# Side-chain swaps in a nanobody against the glutaredoxin-like protein NrdH

Target, NrdH: MLTVYSKPNCIQCEMTKMWLNRNKIKYETVDVSEHPEKLEEIKLNGFQQLPVVALDDHFENAWSGFNLDRLEEFKESR

Starting nanobody, numbered sequentially along the chain: EVQLVESGGGVVQPGGSLRLSCVASRIIAPDNFMAWYRQTPGNQRDWLATILTPGLPAYADSVKGRFTVSRDNAKNTVYLQMNSLRPEDTALYYCRDVDYDYWGQGTLVTVSS

Modelled complex:
Amino acid sequence: MLTVYSKPNCIQCEMTKMWLNRNKIKYETVDVSEHPEKLEEIKLNGFQQLPVVALDDHFENAWSGFNLDRLEEFKESR
Amino acid sequence: EVQLVESGGGVVQPGGSLRLSCVASRIIAPDNFMAWYRQTPGNQRDWLATILTPGLPAYADSVKGRFTVSRDNAKNTVYLQMNSLRPEDTALYYCRDVDYDYWGQGTLVTVSS
Repeated sequence: MLTVYSKPNCIQCEMTKMWLNRNKIKYETVDVSEHPEKLEEIKLNGFQQLPVVALDDHFENAWSGFNLDRLEEFKESR
Repeated sequence: EVQLVESGGGVVQPGGSLRLSCVASRIIAPDNFMAWYRQTPGNQRDWLATILTPGLPAYADSVKGRFTVSRDNAKNTVYLQMNSLRPEDTALYYCRDVDYDYWGQGTLVTVSS
């Protein structure tokens, strides 16, 4: 299950969600402005921008920002 | 059938600028993801930038701050403004309609002193 860590008024967060919706890929959203512990976890894993996209709550293969290569790689692996 | 045609490539010195254009042969959906890629010999095509609507661009880290993607739906055209060009930007540049997986034939950019 993909988790999209996002915040309000985030252009790349919106683009990422729209791409996932367009491609009918299921995901859950976490608003880090309401979950400061998740924001700190993201920073501790080396991410400094949103969105952060992670599979099964593992940050080992996560990415940040709108990243078409990563999104398409995930779509192809399904 | 949609055909994408890139133009604006050429030879430029390091630090220079170029503007690439990608013209579609038919009206493309105004909210399709449109993207730019580049390819060097022996390598995969690398994603550079995507634009969904005029206000929703995104960039790969390697070009952020130097390249700007823009879109004019009235002209069925996508642009890539490339500034502060470096020799490693030398490549064949492709336009793509991501939603339909249409690719152009590419335009060559060479950055050399």

All structures and binding effects described here were predicted by computation, and none was measured.

## Gly55Ala

Consider Gly55Ala. Relative to the starting design, the first baseline, predicted affinity was neither raised nor lowered. In the binder's CDR2 loop, glycine and alanine alike only grazed target Ile11. Binder Phe33 picked up a contact with target Arg22, but the baseline stayed unchanged.

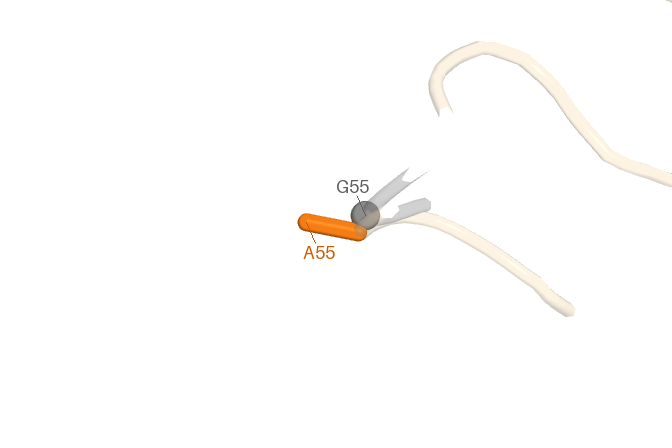
Gly55Ala, with the old residue in gray and the new in orange; target residues, blue in these close-ups, are too distant to appear here. Dashes in these pictures mark polar contacts in a single prediction; the discussion ignores those that don't recur across predictions.

## Pro57Lys

The Pro57Lys candidate was predicted to engage the target more strongly than the baseline did, and replaced it. Both residues at this CDR2 position merely brushed target Ile11 and Met15, and binder Trp47 lost its contact with target Leu68, so the contacts did not explain the gain. Removing proline's backbone constraint may have helped the loop settle.

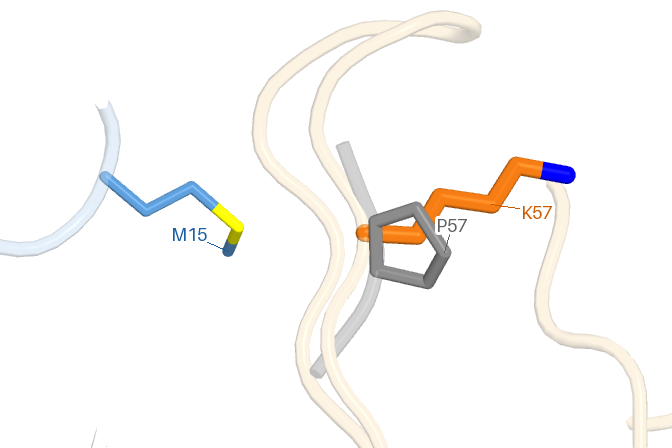
Pro57Lys beside target Met15.

## Ala29Pro

In comparison with the baseline, the binder carrying Ala29Pro showed essentially no change in predicted affinity. Neither residue at this CDR1 position made steady contact with the target, which probably explained the indifference. Alanine stayed.

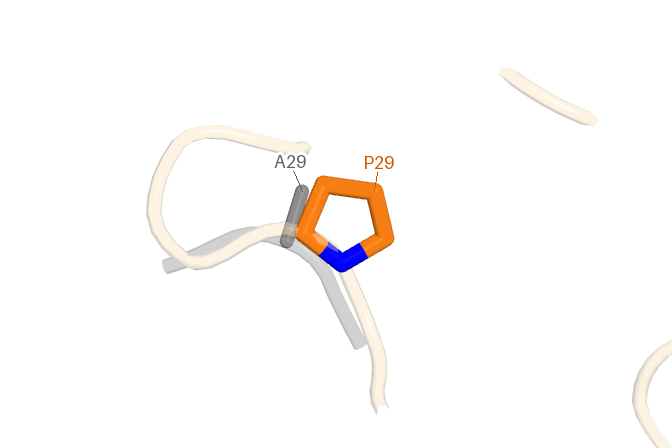
Ala29Pro, with no target residue near enough to be drawn.

## Lys57Arg

Lys57Arg against the baseline came out about equivalent in predicted binding. Arginine preserved the positive charge and the marginal contact with target Ile11 and Met15, and found no new partner. Lysine was retained.

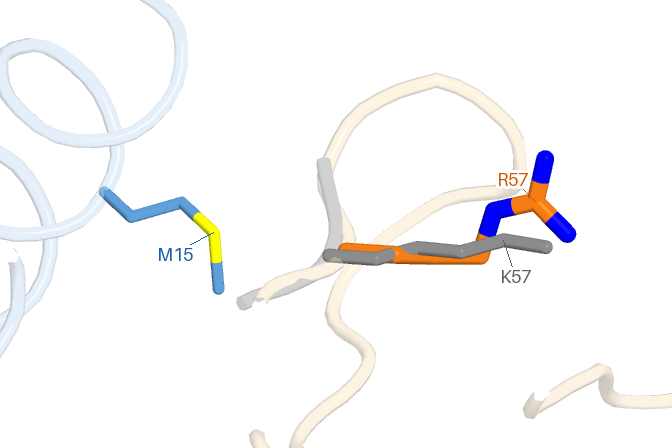
Lys57Arg beside target Met15.

## Gly55Pro

For the Gly55Pro candidate, computed affinity was similar to that of the baseline. Proline, like glycine, hardly reached target Ile11. In the binder's framework, Trp47 gained contacts with target Asn67 and Leu68, while Asp46 came close to the like-charged target Asp69. These effects may have offset each other, and the swap was dropped.

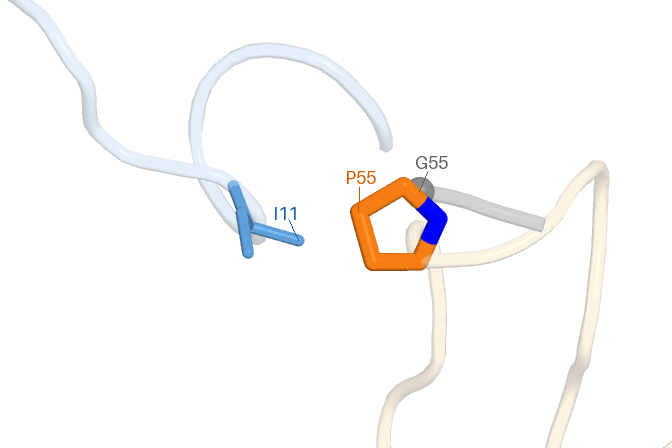
Gly55Pro beside target Ile11.

## Val98Tyr

When Val98Tyr was introduced, the predicted verdict for binding was severe impairment. Valine in CDR3 had rested against target Leu68, a pairing of compact aliphatic groups. With tyrosine, the binder could no longer be placed reliably on the target. The large ring probably did not fit, and valine stayed.

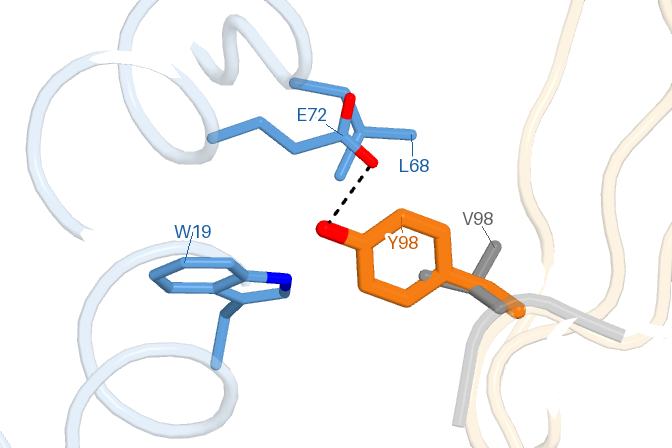
Val98Tyr with target Trp19, Leu68 and Glu72.

## Phe33Leu + Leu52Ser

Consider Phe33Leu + Leu52Ser. Relative to the baseline, predicted affinity was greatly lowered. Binder Phe33 in CDR1 had lain against target Met18, Trp19 and Phe66, and Leu52 in CDR2 against Met18. The rejected candidate had no dependable bound arrangement. Both swaps removed nonpolar surface from the same hydrophobic patch, but their separate costs could not be determined.

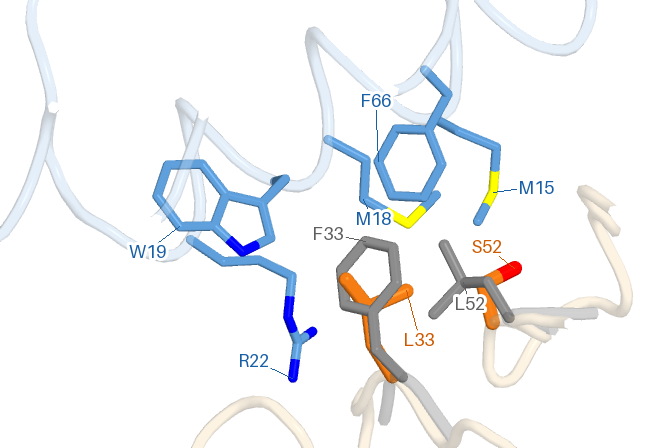
Phe33Leu + Leu52Ser with target Met15, Met18, Trp19, Arg22 and Phe66.

## Thr50Leu + Ala58Tyr

The Thr50Leu + Ala58Tyr candidate was predicted to engage the target far less strongly than the baseline did. Both original CDR2 residues were small and fitted against target Met15 and Phe66. Enlarging them together left the binding geometry uncertain, plausibly through crowding, although neither could be blamed individually. Both were discarded.

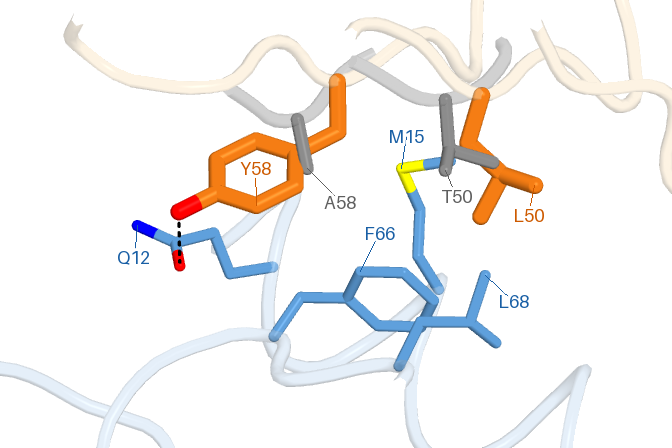
Thr50Leu + Ala58Tyr with target Gln12, Met15, Phe66 and Leu68.

## Phe33Asn

In comparison with the baseline, the binder carrying Phe33Asn showed a large loss of predicted affinity. The phenyl ring had covered target Met18, Trp19 and Phe66, whereas asparagine yielded no trustworthy model of the complex. A short polar amide would cover that patch poorly and be costly to strip of water. Phenylalanine stayed.

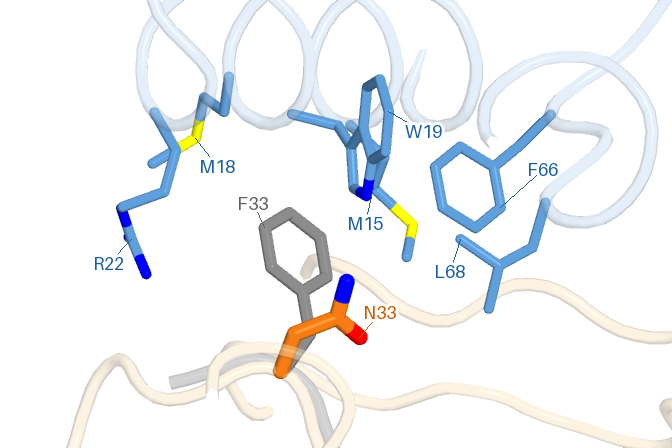
Phe33Asn, overlaid on the earlier design's pose, with target Met15, Met18, Trp19, Arg22, Phe66 and Leu68.

## Leu56Met

Leu56Met against the baseline came out stronger in predicted binding, and was carried forward. At this CDR2 position, methionine touched the same target residues as leucine: Ile11, Glu14 and Met15. Elsewhere, binder Trp47 gained contacts with target Asn67 and Leu68 and a backbone hydrogen bond to Asp69, while binder Thr50 lost touch with Met15. The flexible, unbranched side chain may have let the whole binder seat better.

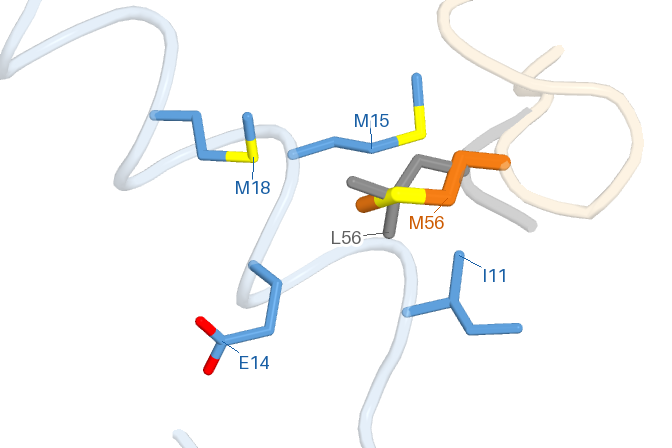
Leu56Met with target Ile11, Glu14, Met15 and Met18.

## Phe33Asp + Arg96Tyr

For the Phe33Asp + Arg96Tyr candidate, computed affinity was far lower than that of the baseline. Binder Phe33 had contacted target Met18, Trp19, Arg22 and Phe66, and Arg96 in CDR3 had formed a salt bridge with target Glu72. No convincing complex remained. Placing a charge on a hydrophobic patch or removing the ion pair could each have been responsible, and neither swap was kept.

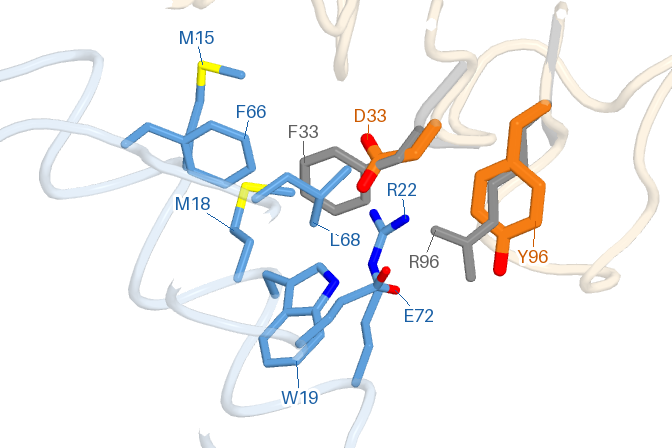
Phe33Asp + Arg96Tyr, overlaid on the earlier design's pose, with target Met15, Met18, Trp19, Arg22, Phe66, Leu68 and Glu72.

## Leu52Val + Tyr100Asn

When Leu52Val + Tyr100Asn was introduced, the predicted verdict was improvement, and both swaps entered the baseline. Leucine had pressed against target Met18, whereas the shorter valine only skimmed Met15 and Met18. Binder Met56 now reached Met18, and Thr50 regained Met15, suggesting that valine made room for its neighbors. Position 100 in CDR3 had no persistent target contact before or after, but an indirect contribution could not be excluded.

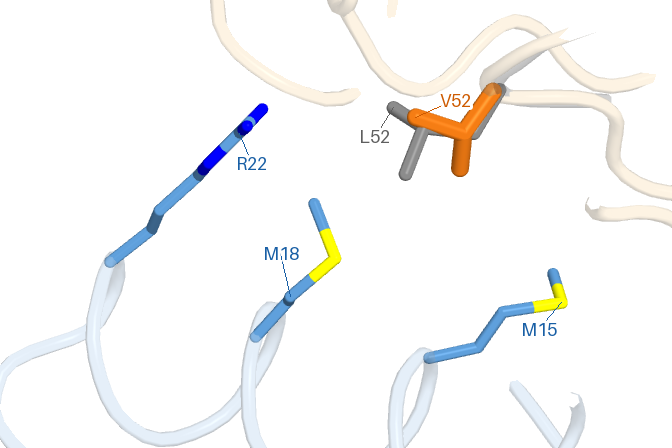
The Leu52Val swap with target Met15, Met18 and Arg22.

## Phe33Met

Consider Phe33Met. Relative to the baseline, predicted affinity was raised, and the swap was adopted. Methionine preserved the contacts with target Met18, Trp19 and Phe66 but gave up Arg22. Binder Val52 now sat firmly against Met18, and framework Tyr37 reached target Leu68. An aromatic ring was thus dispensable here. Unlike asparagine, methionine offered a long nonpolar chain, which probably molded itself to the patch.

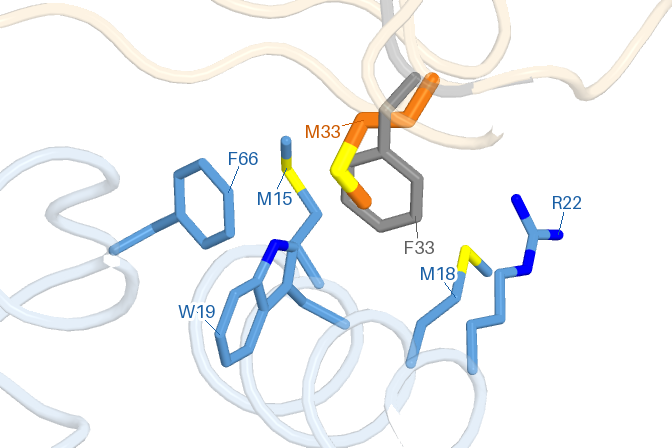
Phe33Met with target Met15, Met18, Trp19, Arg22 and Phe66.

## Lys57Thr

The Lys57Thr candidate was predicted to engage the target about as strongly as the baseline did. Threonine kept the glancing contact with target Ile11 and Met15. Lysine stayed, but its charge appeared unnecessary, consistent with the earlier gain having come from removing proline.

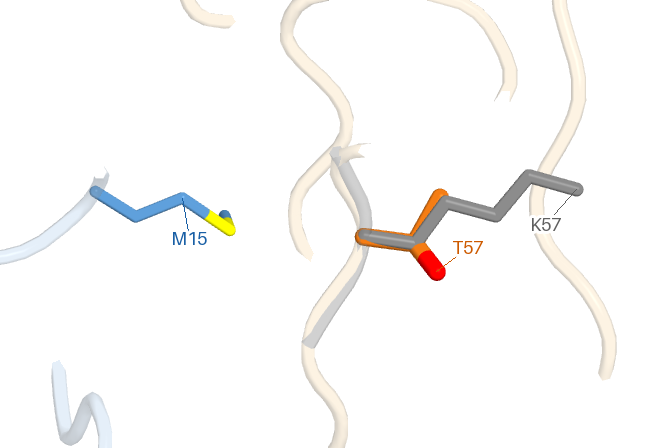
Lys57Thr beside target Met15.

## Gly55Ala + Lys57Thr

In comparison with the baseline, the binder carrying Gly55Ala + Lys57Thr showed no appreciable change in predicted affinity. Position 55 still grazed target Ile11, and position 57 Ile11 and Met15. These peripheral swaps were as neutral together as they had been apart, and were not adopted.

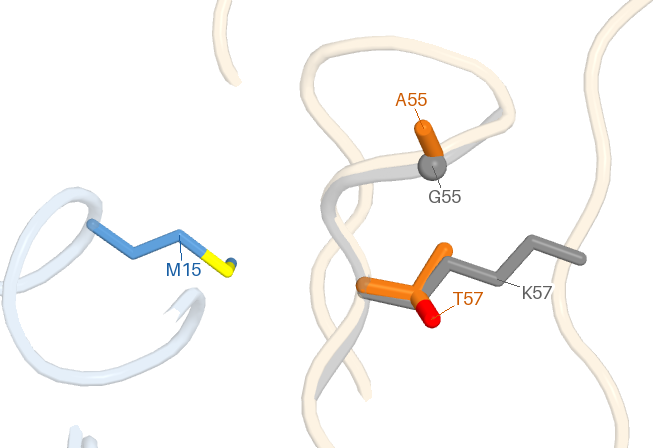
Gly55Ala + Lys57Thr beside target Met15.

## Val52Ser + Met56Phe

Val52Ser + Met56Phe against the baseline came out far weaker in predicted binding, and was rejected. Serine retained only a faint touch on target Met18, where valine had fitted closely. Phenylalanine kept methionine's contacts with target Ile11 and Met15 but lost Glu14 and Met18, and binder Met33 lost target Phe66. Poorer coverage of Met18 was a plausible cause, though either swap could have contributed.

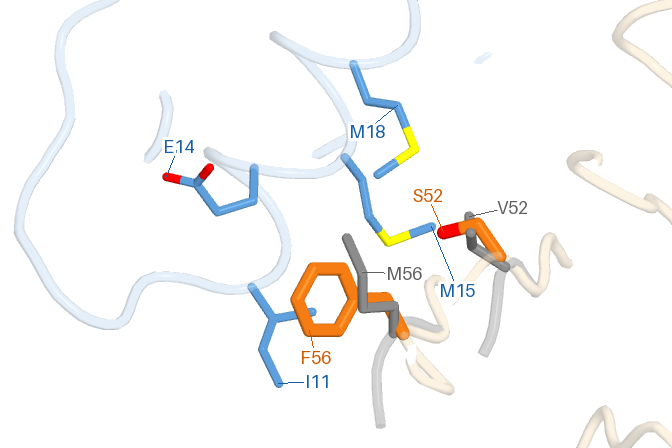
Val52Ser + Met56Phe with target Ile11, Glu14, Met15 and Met18.

## Ala58Ile

For the Ala58Ile candidate, computed affinity was lower than that of the baseline. Isoleucine kept alanine's contacts with target Met15 and Phe66 and added Gln12. However, binder Tyr37 lost target Leu68, and Trp47 lost Phe66. Even the unfavorable approach of binder Asp46 to target Asp69 disappeared, suggesting that the extra bulk had levered the framework away. Alanine stayed.

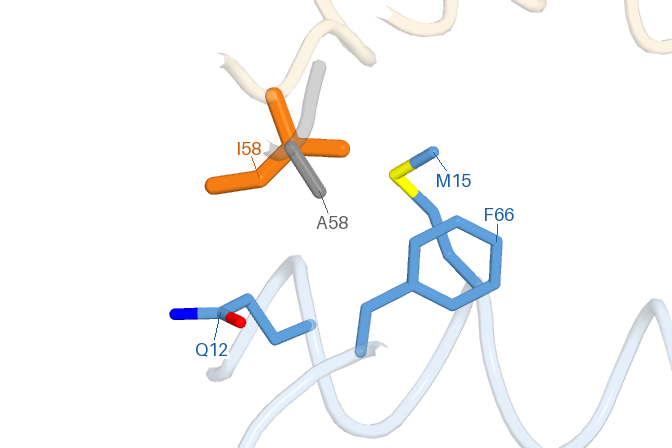
Ala58Ile with target Gln12, Met15 and Phe66.

## The resulting design

The best design carried Phe33Met + Leu52Val + Leu56Met + Pro57Lys + Tyr100Asn. It was predicted to bind far better than the starting nanobody, with a confidently modelled interface.

Final sequence: EVQLVESGGGVVQPGGSLRLSCVASRIIAPDNMMAWYRQTPGNQRDWLATIVTPGMKAYADSVKGRFTVSRDNAKNTVYLQMNSLRPEDTALYYCRDVDNDYWGQGTLVTVSS

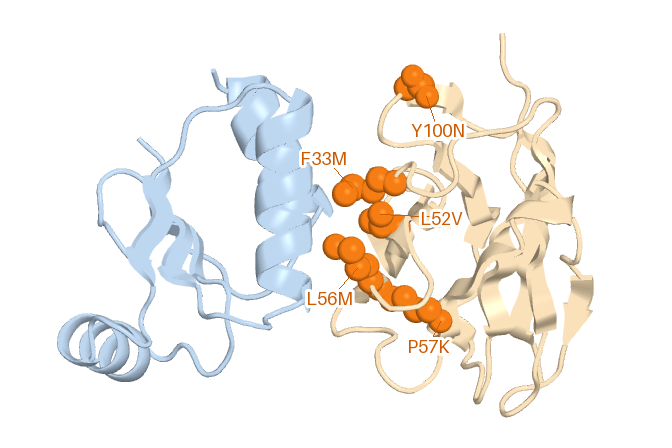
The final complex, with the target in pale blue, the binder in pale orange and side chains that differ from the start as orange spheres.

## What NrdH wants from a binder

The predictions favored closely fitted nonpolar side chains over the target's helical residues Ile11, Met15, Met18, Trp19 and Leu68 and its loop residue Phe66. Flexible methionines did best at binder positions 33 and 56. Valine, adopted together with Asn100, suited position 52. Compact Thr50, Ala58 and Val98 completed the surface, with framework Tyr37 on target Leu68 and Trp47 on Phe66, Asn67 and Leu68.

The modelled interface also retained salt bridges from binder Asp31 and Asp99 to target Arg22, and from binder Arg96 to target Glu72, although none was tested alone. Binder Asp46 remained near target Asp69, a possible repulsion. Positions 29 and 55 tolerated the swaps tried, and position 57 accepted lysine, arginine or threonine, with proline less favorable.

The predictions argued against a short polar side chain at position 33 and added bulk at 58 or 98. Serine at 52, leucine at 50, phenylalanine at 56 and tyrosine at 96 also warranted caution, though each fared badly only in combination. Overall, they favored covering the hydrophobic patch with side chains that left their neighbors room to reach it too.